# Reading a nanobody interface on YtxJ

The target was the bacterial bacillithiol system redox-active protein YtxJ: MAASEASPVFLYKHSTVCPVSGAALQRLRAFLKQAPPGTPEVLMVKVIESRPVSNAIARTLGVKHESPQLILVRDRRAAWSASHHAITGDAILSALSP

The starting binder was a nanobody: EVQLQASGGGFVQPGGSLRLSCAASGSTARFLLMGWFRQAPGKEREFVSAIVDLARPVSYYADSVKGRFTISRDNSKNTVYLQMNSLRAEDTATYYCAPEGVRVLRDEYDYWGQGTQVTVSS

Co-folded model of the target and the binder:
Amino acid sequence: MAASEASPVFLYKHSTVCPVSGAALQRLRAFLKQAPPGTPEVLMVKVIESRPVSNAIARTLGVKHESPQLILVRDRRAAWSASHHAITGDAILSALSP
Amino acid sequence: EVQLQASGGGFVQPGGSLRLSCAASGSTARFLLMGWFRQAPGKEREFVSAIVDLARPVSYYADSVKGRFTISRDNSKNTVYLQMNSLRAEDTATYYCAPEGVRVLRDEYDYWGQGTQVTVSS
Repeated sequence: MAASEASPVFLYKHSTVCPVSGAALQRLRAFLKQAPPGTPEVLMVKVIESRPVSNAIARTLGVKHESPQLILVRDRRAAWSASHHAITGDAILSALSP
Repeated sequence: EVQLQASGGGFVQPGGSLRLSCAASGSTARFLLMGWFRQAPGKEREFVSAIVDLARPVSYYADSVKGRFTISRDNSKNTVYLQMNSLRAEDTATYYCAPEGVRVLRDEYDYWGQGTQVTVSS
């Protein structure tokens, strides 16, 4: 019941020691400041500081761990993912399009 | 906006038990990633336990509490619990609950809240 009605959410795996993650975060923030209403929330998980949680995300969703990585979760399942330089506003808009 | 309140702390003798509660208020995109953290005076905040409620729920524990603490969740009340057994003096700390993830763009007040004090002493 509740899972079939869950709102979508993005999970963003971030590395605090990786410049690629820093650049991806800046692009993500810029996109979100201008994102349409209804864009799912983005929750950041720091992969070094919260490694067991980061590993559980990969294991339970069946998405190979990468960092930075953005995963769209619908109904507690991965609907889409992008990693590294593929994390762009255009990719996010495509993932949300029906 | 999500607000998390930890409660259930108290004074207990070594070997005793306490059950902490973390109730969420406000609307959230599900509490998929919830965790317990603790901080003793003069020390950095440390991870205690987490529950990841995605395709299937999975629980994780810091080595120092594994086998003694149990995290659980009541989805009907939007509440996460931490059952603490076999308490030791080194478990004395302020305990906080928080989502493991933080919102990328939202300003938050202190998302750690005030915490709840657990004191283990003879």

The site combined a helical face (target Pro52 to Leu61), a strand edge (target Val42 to Met44) and a second helix bearing target Arg29, Leu32 and Lys33. The binder's CDR2 loop lay along the helical face and reached target Arg76, while CDR3 paired with the strand through backbone hydrogen bonds. Numbering is sequential along each chain rather than by an antibody scheme, and every mutation is in the binder.

All structures and outcomes here were computed, and none was confirmed by experiment.

## The loops around target Glu41 and Arg76

Round 1 combined Ala55→Tyr and Arg103→Phe. Ala55 had shared a backbone hydrogen bond with target Arg76, and Arg103 a salt bridge with target Glu41. As far as predicted binding went, the pair was neutral, so the starting design remained the current lead. Tyr55 kept the backbone bond and reached target Arg77, while Phe103 lay against target Glu41 and Leu43. Binder Arg106 took over the salt bridge, but binder Val104 lost a hydrogen bond to target Arg29, so gains and losses may have cancelled.

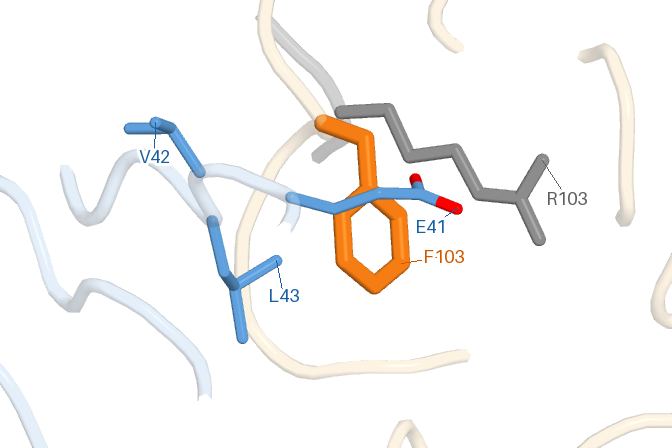
Arg103→Phe beside target Glu41, Val42 and Leu43, with the old side chain gray, the new one orange and target residues blue. Throughout, dashed lines are the polar contacts of just the one model drawn; the text counts only contacts that most of the models share.

Round 2 made Leu32→Asn and Leu33→Ile in CDR1. Leu32 had grazed target Val9, and Leu33 had brushed target Leu11, Val45, Val53 and Ile57. The binder was now predicted to bind less readily, and both were dropped. No reliable binding arrangement emerged. A polar amide and a differently branched side chain might each fit poorly in these greasy surroundings.

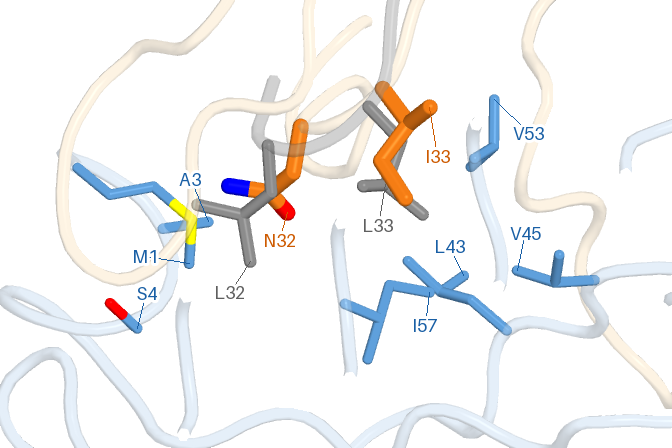
Leu32→Asn and Leu33→Ile near target Ala3, Leu43, Val45, Val53 and Ile57.

Round 3 paired Asp53→Glu with Leu54→Tyr. Asp53 had formed a salt bridge with target Arg76, and Leu54 had nestled against target Ile57 and Leu61. The variant was predicted to bind far less strongly than the current lead and was discarded. It could not be placed with confidence. Glutamate keeps the charge but extends its reach, and tyrosine adds bulk and a hydroxyl, so either could have upset a close fit.

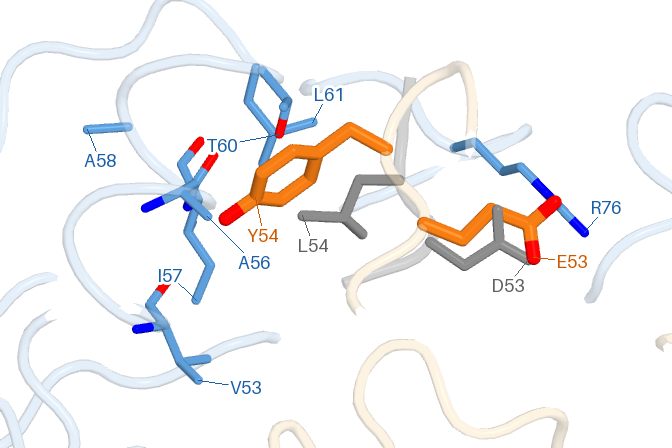
Asp53→Glu and Leu54→Tyr, overlaid on the earlier pose, near target Ile57, Leu61 and Arg76.

Round 4 tried Arg103→Lys and Leu105→Tyr. Arg103 had paired with target Glu41, and Leu105 had rested on target Leu32 and Lys33. The computed call was a loss of binding, and neither was kept. The variant had no dependable pose. Retaining a positive charge at 103 did not protect it, though the two mutations could not be judged separately.

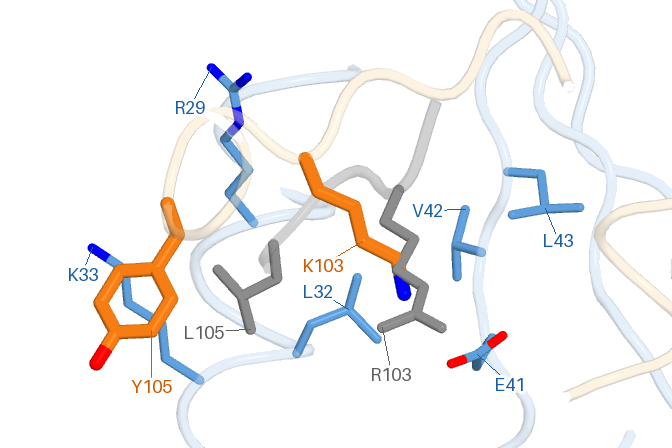
Arg103→Lys and Leu105→Tyr, overlaid on the earlier pose, near target Leu32, Lys33 and Glu41.

Round 5 tested Ala55→Leu alone, at the residue whose backbone bonded to target Arg76. Predicted affinity worsened, and alanine stayed. The binder's placement became uncertain. Size alone seems a poor explanation, since the larger tyrosine had been accommodated in round 1, albeit alongside another mutation.

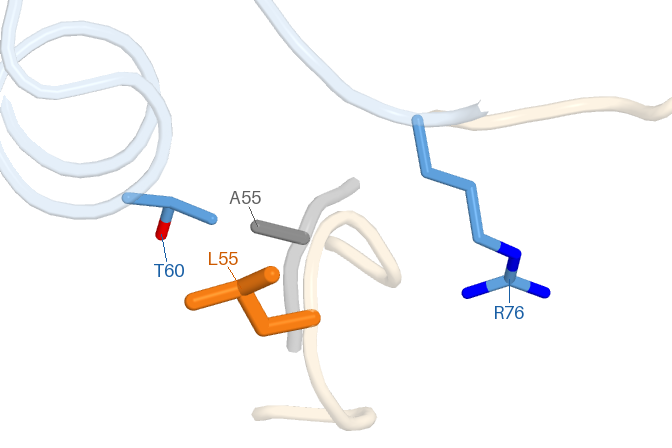
Ala55→Leu beside target Thr60 and Arg76.

Round 6 made Arg103→His, again replacing the salt-bridge partner of target Glu41. The modelled binding verdict was an improvement, and this variant became the current lead. His103 still lay against the glutamate, but without the salt bridge. A compact polar ring may suit this spot better than a long, flexible cation, although the contacts alone did not explain the gain.

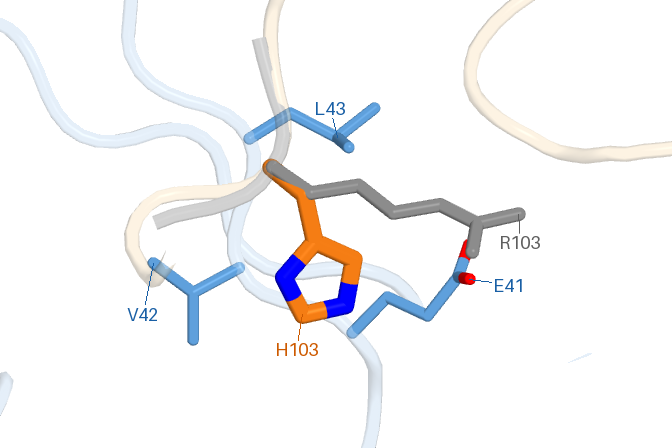
Arg103→His beside target Glu41, Val42 and Leu43.

## The hydrophobic patch and the strand edge

Round 7 introduced Leu54→Ala. In the current lead, Leu54 touched target Leu11, Ile57 and Leu61, and its backbone bonded to target Arg76. For predicted binding, the mutation was severely detrimental and was rejected. No trustworthy pose remained. Alanine can make the same backbone bond, so the likely cause was the loss of the leucine side chain from this hydrophobic patch.

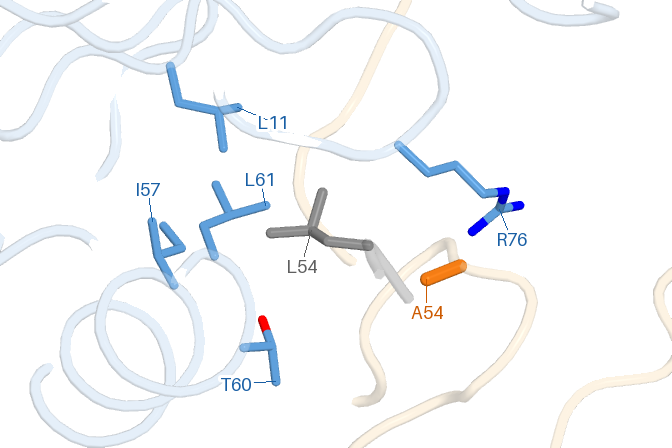
Leu54→Ala, overlaid on the earlier pose, near target Leu11, Ile57 and Leu61.

Round 8 made Gly101→Phe, where glycine had only skimmed target Leu43, Met44 and Val45. The binder was now expected to bind less readily, so glycine stayed. Phe101 did reach target Leu43, and contacts appeared along the helical face, but binder His103 lost target Glu41 and binder Leu105 lost target Lys33. The ring probably gained its contact by displacing the rest of CDR3.

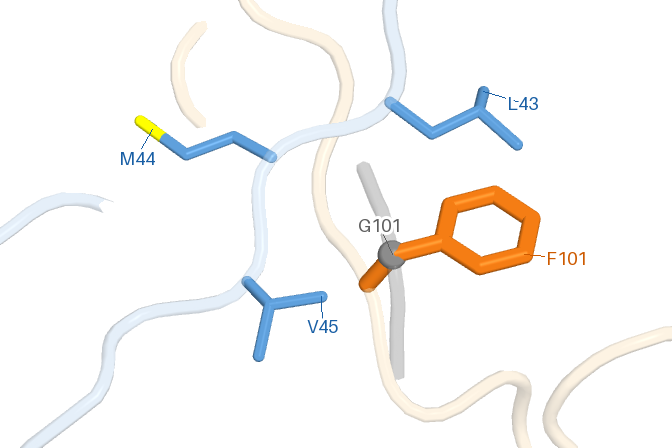
Gly101→Phe beside target Leu43, Met44 and Val45.

Round 9 combined Ala55→Pro and Leu105→Tyr. Ala55 had touched target Thr60 and bonded to the backbone of target Arg76, while Leu105 had rested on target Arg29, Leu32 and Lys33. The variant was predicted to bind less strongly than the current lead and was set aside. The binder shifted: Pro55 lost the backbone bond, Tyr105 found no lasting partner, and Leu54 left target Leu11 and Ile57. Proline's constrained backbone, tyrosine's bulk or both may have been responsible.

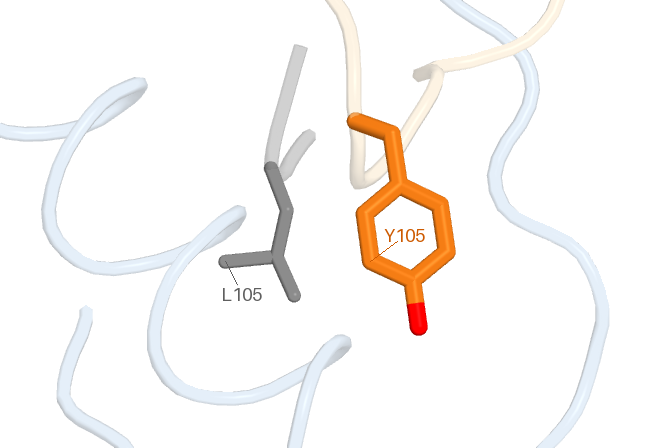
Leu105→Tyr, with the old binder overlaid on the new pose and no target residue near enough to draw.

Round 10 made Asp107→Gly, replacing a residue that had formed a salt bridge with target Arg29. The predicted call was a loss, and aspartate was retained. Gly107 held no stable contact, while binder His103, Val104 and Leu54 lost contacts with target Glu41, Met44 and Leu11, respectively. Removing the charge and loosening the backbone plausibly unsettled the interface beyond this position.

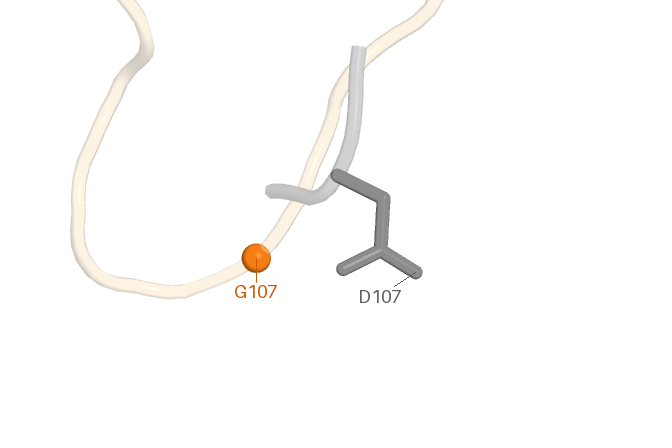
Asp107→Gly, with the old binder overlaid on the new pose and no target residue near enough to draw.

## Side chains facing the target helices

Round 11 paired Asp53→Ile with Val58→Asn. Asp53 had held target Arg76 through a salt bridge and a backbone hydrogen bond, whereas Val58 had lightly brushed target Arg59 and Thr60. Predicted affinity worsened sharply, and both were dropped. No convincing pose was found. Losing the charge pair was the more obvious suspect, but Asp53 was never changed alone.

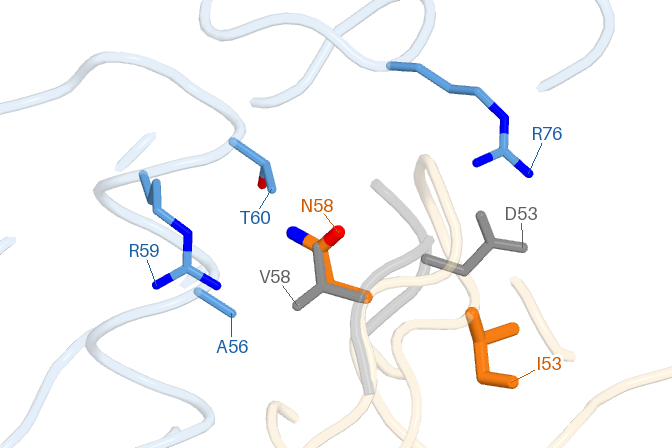
Asp53→Ile and Val58→Asn, overlaid on the earlier pose, near target Arg59, Thr60 and Arg76.

Round 12 tested Leu33→Ile by itself, where leucine had only grazed target Leu11 and Val45. The modelled binding verdict was much worse, and leucine stayed. As in round 2, the binder could not be placed reliably. Such light contacts did not explain so large an effect; isoleucine branches closer to the backbone and perhaps disturbed the loop's shape.

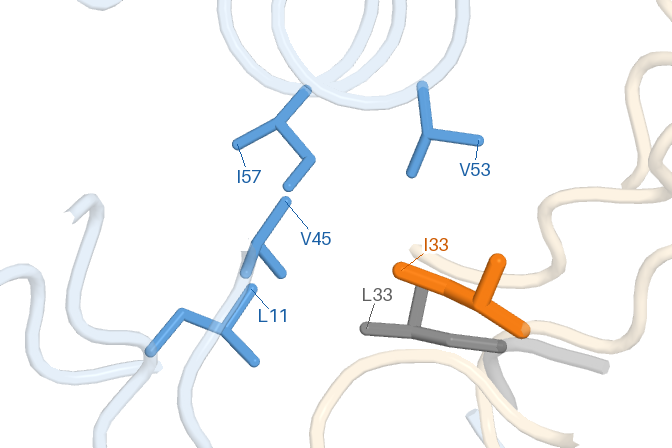
Leu33→Ile near target Leu11, Val45, Val53 and Ile57.

Round 13 made Leu105→Val, shortening the side chain that had spanned target Arg29, Leu32 and Lys33. For predicted binding this was detrimental, and it was not kept. Val105 reached only target Leu32. Leucine seemed to have the right length to cover the neighbouring arginine and lysine, whose stems offer nonpolar surface.

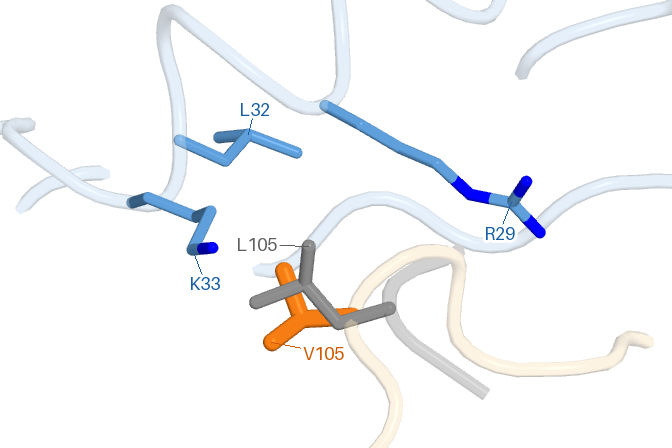
Leu105→Val beside target Arg29, Leu32 and Lys33.

## The rim of the interface

Round 14 tried His103→Asn, where histidine had leaned on target Glu41. The binder was predicted to bind about as before, so the current lead kept histidine. Asn103 hydrogen-bonded to the glutamate, supporting the idea that a compact polar group serves here without a full positive charge.

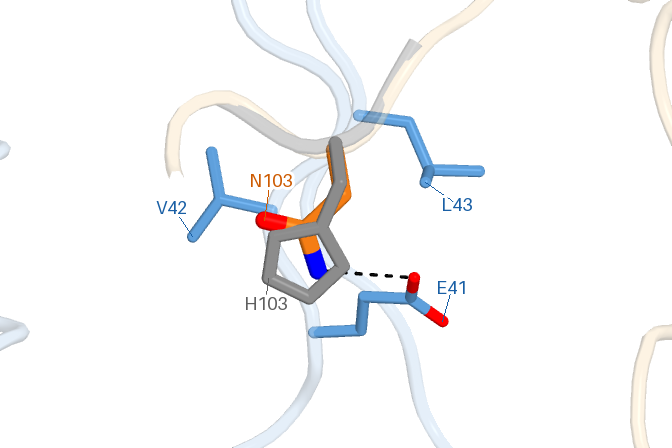
His103→Asn beside target Glu41, Val42 and Leu43.

Round 15 made Pro57→Val at a CDR2 position with no persistent target contact. The variant was predicted to bind more strongly than the current lead and replaced it. Val57 likewise held no lasting contact, but neighbouring binder Val58 settled against target Thr60. Releasing proline's backbone constraint may have let the loop sit better on the helix.

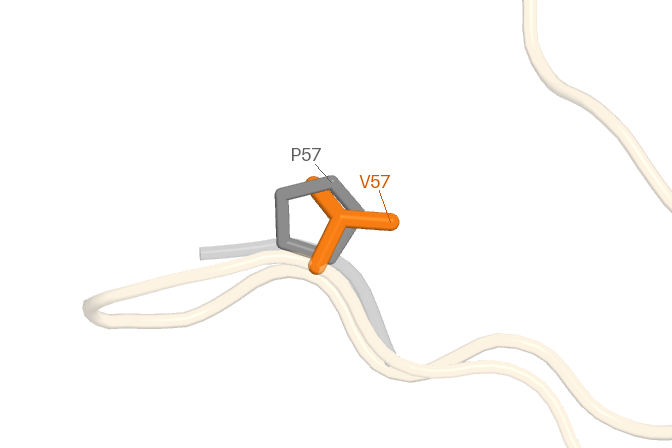
Pro57→Val, with no target residue near enough to draw.

Round 16 combined Arg30→Leu and Arg106→Tyr. Arg30 had just brushed target Leu43, and Arg106 had no regular partner. The computed binding call was a gain, and both were carried forward. Neither new side chain added a firm contact. Binder Asp107, however, touched target Met44 and regained its salt bridge with target Arg29, while binder Leu33 lost touch with target Leu11. The benefit may have been indirect, and neither mutation could be credited alone.

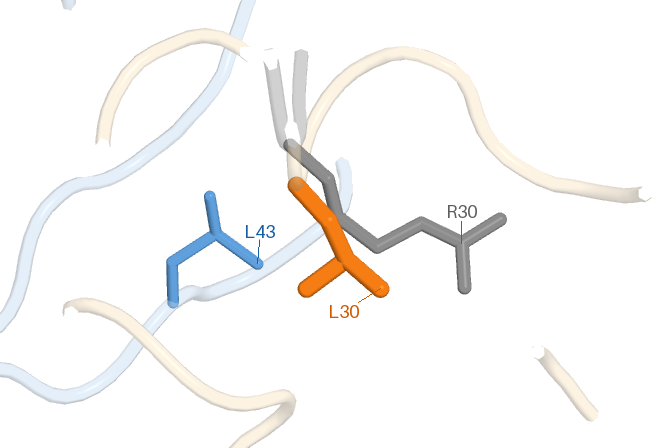
Arg30→Leu beside target Leu43.

## The whole interface

The best design overall carried Arg30→Leu, Pro57→Val, Arg103→His and Arg106→Tyr. It was predicted to bind far better than the starting nanobody, with a confidently modelled interface.

Its sequence was: EVQLQASGGGFVQPGGSLRLSCAASGSTALFLLMGWFRQAPGKEREFVSAIVDLARVVSYYADSVKGRFTISRDNSKNTVYLQMNSLRAEDTATYYCAPEGVHVLYDEYDYWGQGTQVTVSS

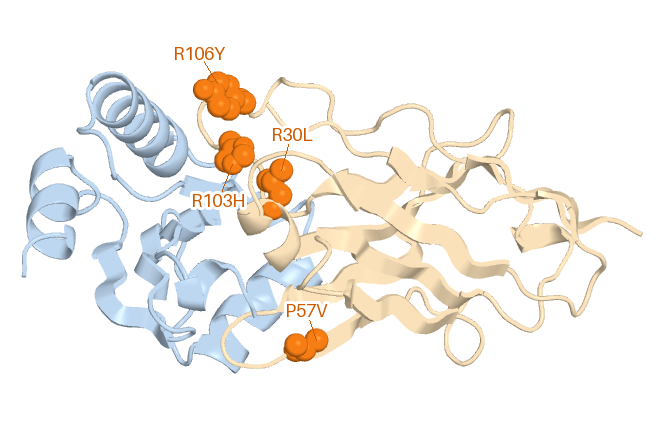
The final complex, with the target pale blue, the binder pale orange and side chains that differ from the start as orange spheres.

## What YtxJ wants from a binder

On the helical face, the predictions favored a leucine at binder position 54, covering target Leu11, Ile57 and Leu61. Beside it they favored Ala55 and, on less direct evidence, Asp53 paired with target Arg76. Binder Val52, Tyr60 and Glu100 also contacted this side of the target but were never varied.

Along the strand, the favored CDR3 kept Gly101 small, with Val102 and Val104 bonding to the backbone of target Met44 and Val42. It offered histidine or asparagine at 103 to target Glu41, a leucine at 105 to target Arg29, Leu32 and Lys33, and an aspartate at 107 to target Arg29. Away from firm contacts, the predictions preferred valine to proline at 57, and Leu30 with Tyr106 to the original arginines.

They argued against trimming Leu54, Leu105 or Asp107, placing leucine at 55 or phenylalanine at 101, and swapping Leu33 for isoleucine. Tyrosine at 54 or 105 and proline at 55 appeared only in disfavored pairs, so they warrant caution on weaker evidence.